Tuning a nanobody against a bacterial DUF1330 protein

The target is a bacterial DUF1330 domain-containing protein: MTARGYVIAHLRNVKFGPDVQRYMEQIEATFELFGGTWLIHGAASEIVEGDWPGDIVIIEFPTLSAARDWYSSPAYQAILSLRTGHMDSRVALVPGVPAGYRSAHTIAKLLAT

The starting binder is a nanobody (VHH): QVQLQESGGGLVQPGGSLRLSCIASGRTSSLSAVGWFRQVPGKERTFVSGIGLDSGSTYYVNSVKGRFTISRDRAKNTVYLQMNSLKPEDTAVYYCAAQDADYASSYWGQGTQVTVSS

This is the structural model for those sequences.
């Protein structure tokens, strides 16, 4: 089966206010037709290694192309500044592993380079 | 305003096929995506499949990949869900939904029943 896609956001210095609240109220409607669902939404992190200031958000999509199409969609782009104007954020789109993935696959690839 | 009307539901035996249609009417030029959702009584509505109208990309929940195919006919403002190899767990009310480029304007159909039973 096709690997899933993930939108991973790292949010720092969040200034909660009317714009951020509106973003939070509207974002679900922007991703649901692309099959998006919350996986992580800013739960407090237990830091075990290194420095990790801020919050993590993860939205899971059926594929990476669904995540990509959502992010570039007119509906999401219309609310984007409600978030970006009020925090320091980094957002990445990351493919998941396919069904049946084992680390032996990656080890073999690394050893071949 | 956009109106969505689903059709094509019915009763079918396991292993059978159905094709659902979603016809959009009204001010459809601003639509950016169309999707199919399904709902079993007592449970939340869940995503089944979607198509991005600009990109043409298609998306499926894993449980239907390889069995369901979403497609569109731009001339008829219609999106189809071809459902093959149907299973009893596919039994649900199927809803068509459309996303307007204006975030505040999401549209939903009334639903069409699909029942897979011997």
């Amino acid at each position: 089966m096709t690997a899933r896609g993930y939108v991973i956001a790292h949010l720092r210095n969040v200034k909660f206010g009317p714009d951020v609240q509106r973003y939070m109220e509207q974002i679900e409607a922007t991703f649901e037709l692309f099959g998006g669902t919350w996986l992580i939404h800013g739960a407090a992190s237990e830091i075990v290694e290194g420095d990790w200031p801020g919050d993590i958000v993860i939205i899971e999509f059926p594929t990476l192309s669904a995540a990509r199409d959502w992010y570039s969609s007119p509906a999401y782009q219309a609310i984007l500044s409600l978030r970006t104007g009020h925090m320091d954020s980094r957002v990445a789109l990351v493919p998941g592993v396919p069904a049946g993935y084992r680390s032996a696959h990656t080890i073999a690839k690394l050893l071949a380079t | 305003q956009v109106q969505l009307q689903e059709s094509g539901g019915g009763l079918v035996q396991p292993g059978g096929s159905l094709r659902l249609s979603c016809i959009a009417s009204g001010r459809t030029s601003s639509l950016s995506a169309v999707g199919w959702f399904r709902q079993v009584p007592g449970k939340e509505r869940t995503f089944v499949s979607g198509i991005g109208l600009d990109s043409g990309s298609t998306y499926y929940v894993n449980s239907v990949k390889g069995r369901f195919t979403i497609s569109r006919d731009r001339a008829k403002n219609t999106v189809y869900l071809q459902m093959n190899s149907l299973k009893p767990e596919d039994t649900a009310v199927y809803y068509c939904a459309a996303q307007d480029a204006d975030y505040a304007s999401s549209y939903w159909g009334q639903g069409t029943q699909v029942t897979v039973s011997s």

Residues are numbered sequentially along each chain, not by an antibody scheme. The site is mostly helical, with the target's hydrophobic Leu33 and Phe34 flanked by its acidic Glu32 and Asp69. The nanobody meets it with all three CDR loops and with framework residues Phe37 and Phe47.

All structures and binding effects here are computed by a model, not measured. Each mutant is compared with the reference, the best design up to that point. Mutated residues always belong to the binder.

The first mutant combines G35T and Y59M. Gly35 in CDR1 grazes target Leu33, while Tyr59 in CDR2 rests on target Phe34, Ala66 and Asp69 and hydrogen-bonds to that aspartate. The predicted effect is strongly negative. No reliable complex emerges, so crowding at position 35 and loss of the tyrosine are both possible causes.

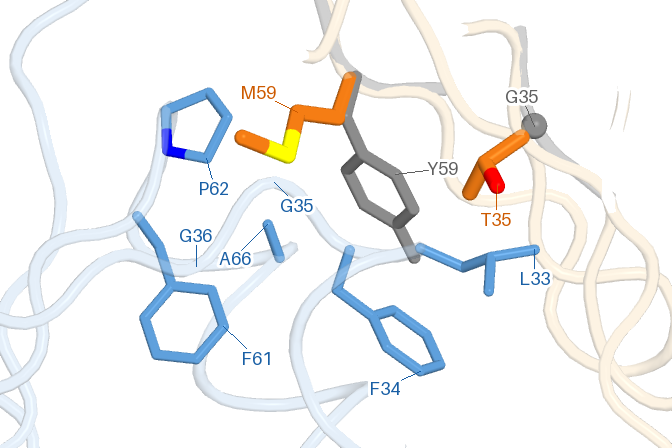
Y59M and G35T overlaid on the reference pose near target Leu33, Phe34 and Ala66, with old side chains gray, new ones orange and target residues blue. Dashes in these pictures mark polar contacts in a single prediction; only those that persist from model to model count as bonds in the text.

Next come S55P in CDR2 and S105A in CDR3. Ser55 hydrogen-bonds to target Asp69, and Ser105 has no consistent partner. This mutant is a better predicted binder and becomes the reference. Pro55 gives up the hydrogen bond and Ala105 only brushes target Ala29, so the contacts do not explain the gain.

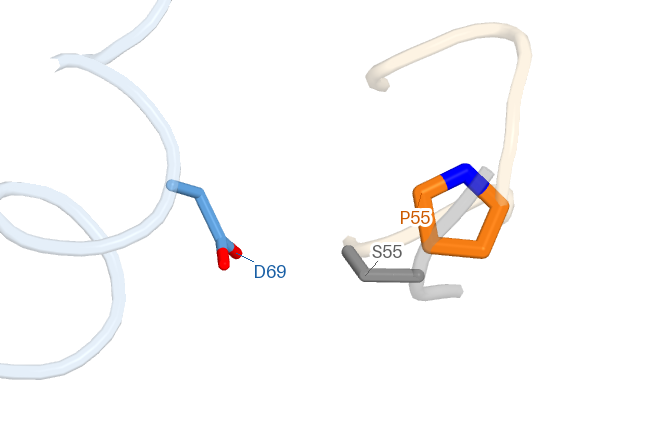
S55P beside target Asp69.

A33V and V34T alter CDR1, where Ala33 sits against target Leu33 and Val34 just reaches it. The pair is expected to enhance affinity and is kept. Val33 covers both target Leu33 and Phe34, binder Ala97 settles onto that leucine, and Thr34 stays marginal. Fuller hydrophobic packing is a likely reason, though the two mutations are not separated.

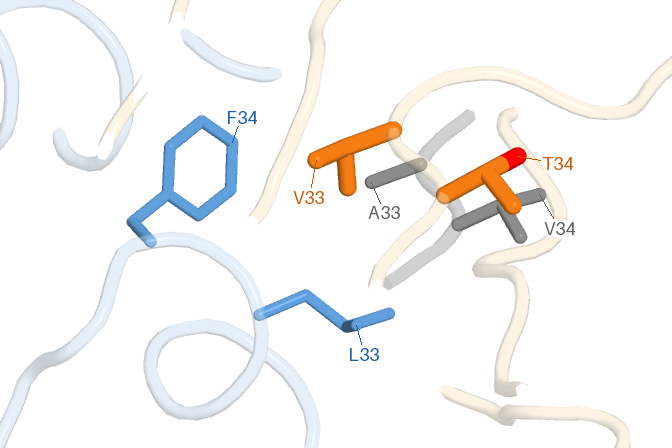
A33V and V34T with target Leu33 and Phe34.

G50N and Y59W enlarge two CDR2 residues: Gly50, in faint contact with target Leu33, and Tyr59, on target Phe34, Ala66 and Asp69. The result is a far poorer predicted binder. Its placement is uncertain, but a polar amide beside the leucine or an oversized ring could spoil the fit.

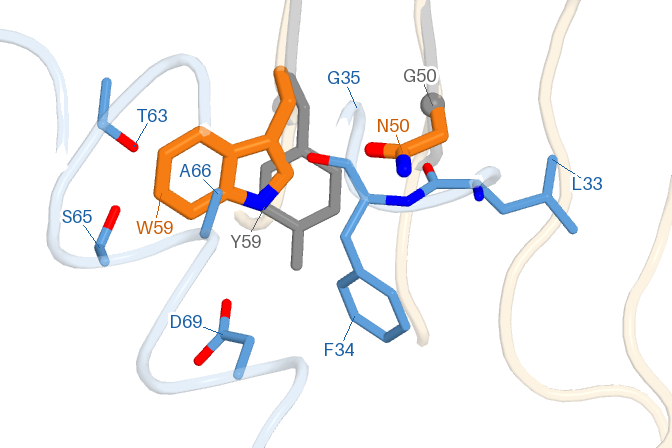
Y59W and G50N overlaid on the reference pose near target Leu33, Phe34 and Asp69.

P55S restores the original serine, and D102R reverses a charge in CDR3. Neither Pro55 nor Asp102 holds a lasting contact. The predicted effect is positive, and both mutations carry forward. Ser55 does not regain its hydrogen bond, and Arg102 merely skims target Ala78. A more positive binder may suit this acidic site, but the contacts show no clear cause.

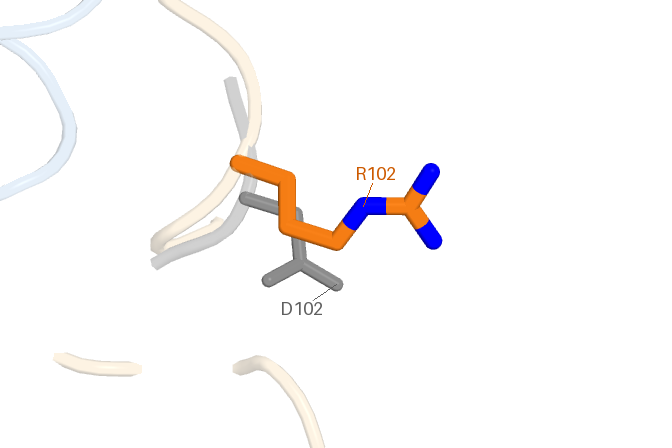
D102R, with no target residue near enough to draw.

V33A trims the valine lying on target Leu33 and Phe34, while S106D replaces a CDR3 serine that hydrogen-bonds to target Glu32. Together they are expected to reduce affinity sharply. Ala33 keeps only the leucine contact, and Asp106 touches target Ala29 with its negative charge close to that of Glu32. Lost packing and repulsion may both contribute.

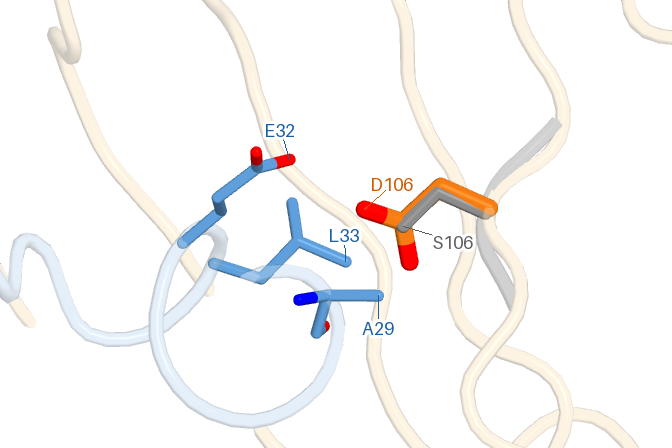
S106D with target Ala29, Glu32 and Leu33.

G35H comes with A101K. Gly35 lightly touches target Leu33, as Ala101 in CDR3 does target Pro74 and Ala75. Predicted binding is much poorer. The model finds no dependable pose, perhaps because one or both positions lack room for a large side chain.

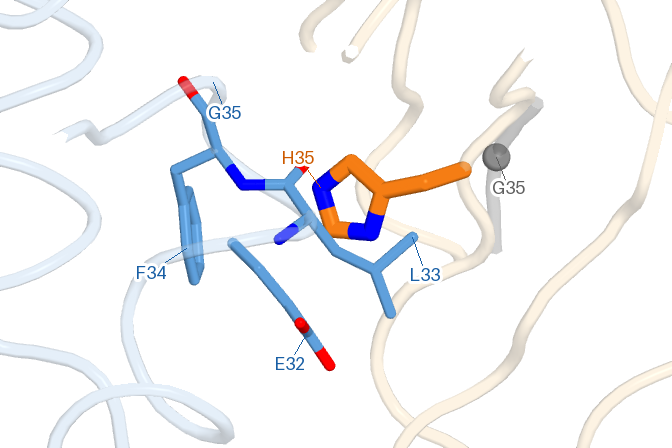
G35H overlaid on the reference pose near target Glu32, Leu33 and Phe34.

A97G and D100E are small changes in CDR3, where Ala97 lies against target Leu33 and Asp100 grazes target Ala75. Their predicted effect is strongly negative. Gly97 hardly reaches the leucine, and Glu100 remains peripheral. Binder Phe47 also leaves that leucine and meets target Pro62, while binder Gln99 adds packing against target Thr30. Uncovering the leucine probably matters, and glycine may loosen the loop as well.

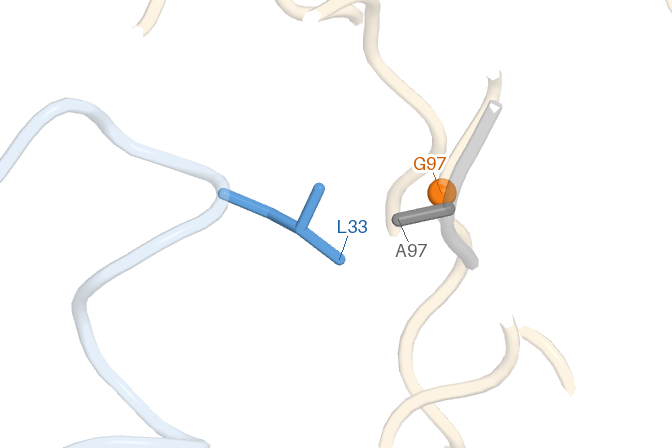
A97G beside target Leu33.

Y59S and Q99P change two hydrogen-bonding residues. Tyr59 bonds to target Asp69, while Gln99 in CDR3 bonds to the backbone of target Ala29 and Thr30 and leans on Ala75. This mutant is expected to reduce affinity greatly. It yields no trustworthy pose, plausibly because serine lacks the ring's reach and proline cannot donate a hydrogen bond.

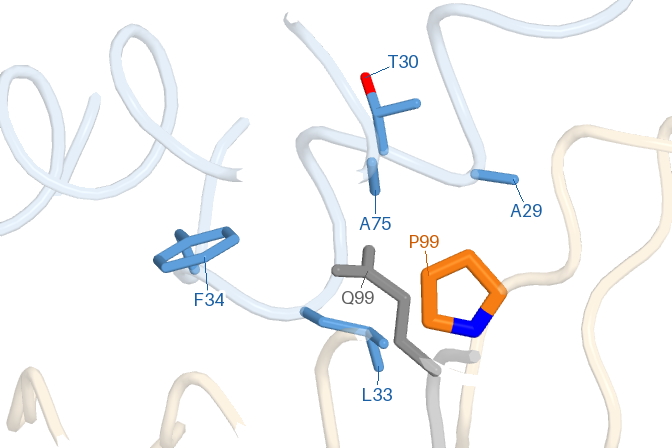
Q99P with target Ala29, Thr30 and Ala75.

G35Y and S106R replace Gly35, at the edge of target Leu33, and Ser106, the partner of target Glu32. A far poorer predicted binder results, with no well-defined complex. Arginine could in principle pair with the glutamate, but the bulk of either new residue may prevent docking.

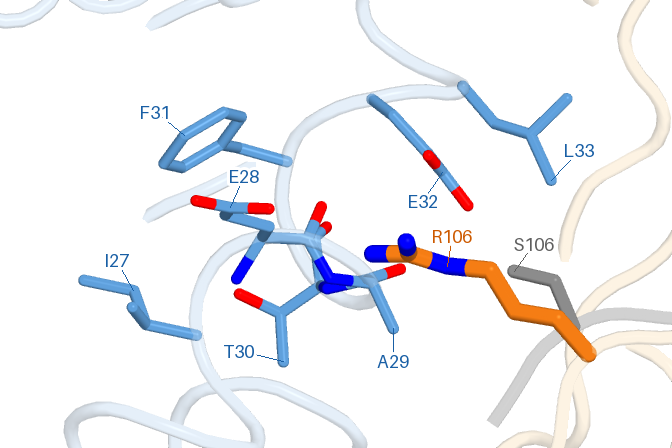
S106R overlaid on the reference pose near target Ala29, Glu32 and Leu33.

G35K puts lysine where glycine brushes target Leu33, and Y59F removes the hydroxyl that bonds to target Asp69. The predicted effect is heavily negative, and the binder cannot be placed with confidence. Every larger residue tried at position 35 shares this result, which suggests a tight space and leaves the cost of Y59F unknown.

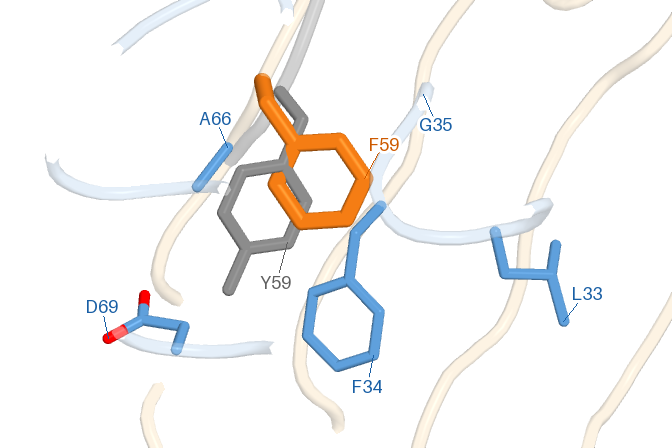
Y59F overlaid on the reference pose near target Phe34, Ala66 and Asp69.

Now consider S32D and S106N. Ser32 in CDR1 has no regular contact, and Ser106 hydrogen-bonds to target Glu32. The mutant is expected to enhance affinity and becomes the reference. Asn106 keeps that bond, adds one to the backbone of target Ala29, and nestles against Ala29 and Leu33. Binder Trp108 now meets target Glu32, while Asp32 only skims target Ser73 and Pro74. The longer, neutral amide seems the likelier contributor, although it is not tested alone.

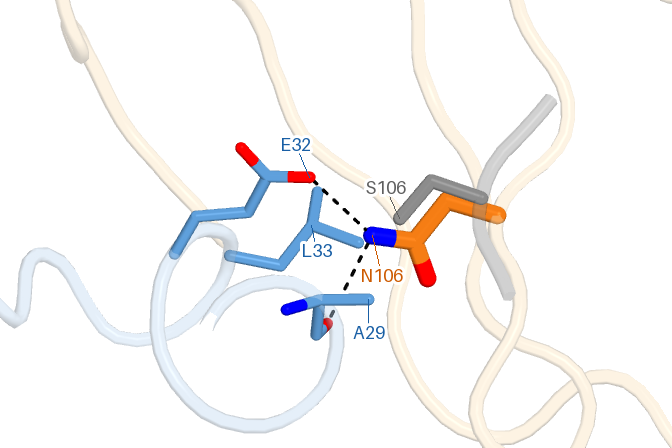
S106N with target Ala29, Glu32 and Leu33.

V33I and G50A each add one carbon. Val33 covers target Leu33 and Phe34, and Gly50 just reaches the leucine. The predicted effect is about neutral, so the reference stands. Ile33 keeps the same partners and Ala50 presses more fully on the leucine, suggesting that slight growth is tolerated without net benefit.

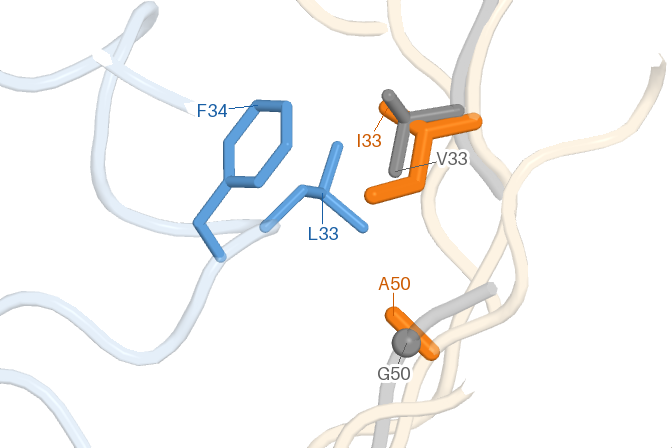
V33I and G50A with target Leu33 and Phe34.

A104D and N106V act in CDR3, where Ala104 rests on target Gln26 and Asn106 bonds to target Ala29 and Glu32. This is a much poorer predicted binder. Asp104 still meets Gln26 and Val106 still contacts target Ala29 and Leu33, but the asparagine's hydrogen bonds vanish, as does the contact made by binder Trp108. Packing alone appears insufficient at position 106, though the added charge may also hurt.

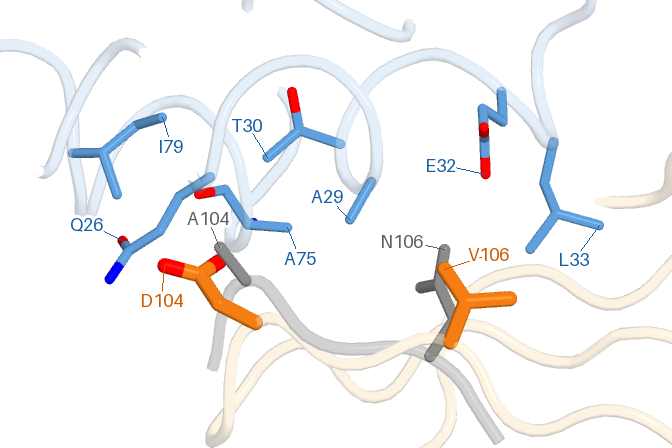
A104D and N106V with target Gln26, Ala29, Glu32 and Leu33.

D32F and G50L add hydrophobic bulk where Asp32 grazes target Ser73 and Pro74 and Gly50 grazes target Leu33. Affinity is expected to fall steeply. Phe32 lies against target Phe34, Ser73 and Pro74, and Leu50 against target Leu33 and Phe34. However, binder Phe47 trades target Leu33 for Pro62, binder Tyr59 trades target Phe34 for Ser65, and binder Ala104 loses target Gln26. The new bulk seems to displace established contacts.

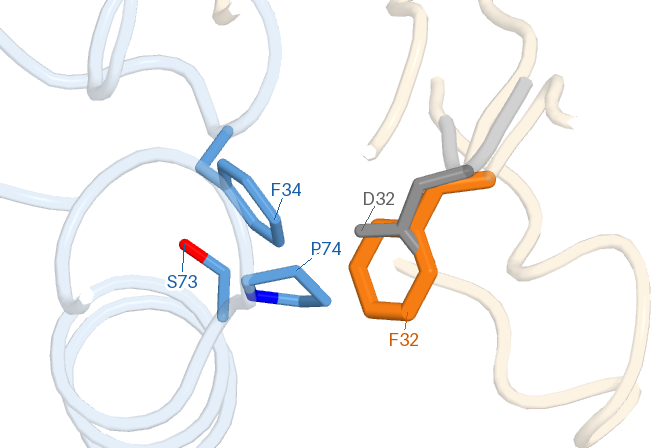
D32F with target Phe34, Ser73 and Pro74.

V33R and N106D introduce charges in place of Val33, on target Leu33 and Phe34, and Asn106, bonded to target Ala29 and Glu32. The predicted effect is strongly negative. Arg33 retains the valine's partners, but Asp106 loses the hydrogen bonds and sits near the like-charged glutamate. Binder Gln99 loses its bond to target Thr30, and binder Ala104 and Trp108 lose their packing. Repulsion would fit both mutants carrying Asp106, and a charge on the hydrophobic patch may add to the cost.

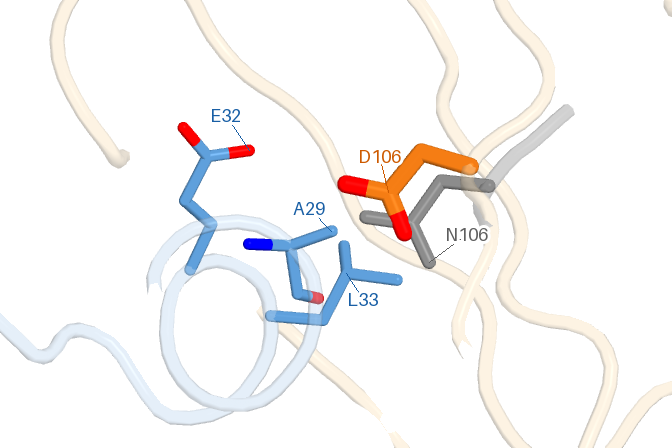
N106D with target Ala29, Glu32 and Leu33.

The best design overall carries S32D, A33V, V34T, D102R, S105A and S106N. It is a far better predicted binder than the start, with a confidently modelled interface.

Its sequence is: QVQLQESGGGLVQPGGSLRLSCIASGRTSSLDVTGWFRQVPGKERTFVSGIGLDSGSTYYVNSVKGRFTISRDRAKNTVYLQMNSLKPEDTAVYYCAAQDARYAANYWGQGTQVTVSS

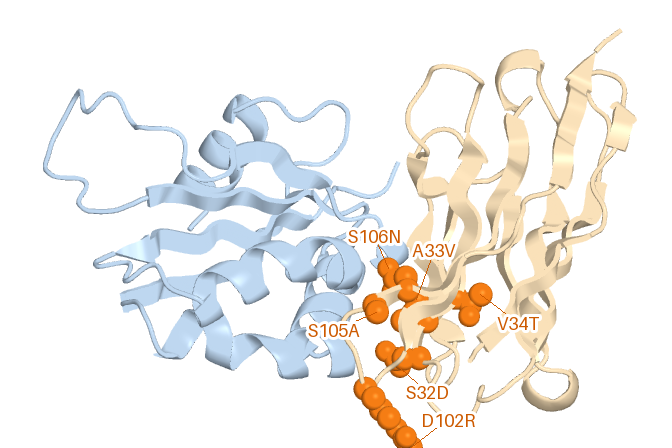
The final complex, with the target pale blue, the binder pale orange and side chains that differ from the start as orange spheres.

For this target, the predictions favor a snug hydrophobic cover over its Leu33 and Phe34. The binder supplies it with valine or a similar residue at 33, alanine at 97, and the rings of Phe37, Phe47 and Tyr59. Around that patch they favor neutral hydrogen-bonding side chains: binder Tyr59 for target Asp69, binder Gln99 for the backbone of target Ala29 and Thr30, and binder Asn106 for target Ala29 and Glu32.

Because the mutations come in pairs, rules for single positions remain inferences. With that caution, the predictions favor keeping glycine at binder position 35 and glycine or alanine at 50. They disfavor an acid facing target Glu32, thinner packing on target Leu33, and bulk that gains new contacts at the expense of existing ones.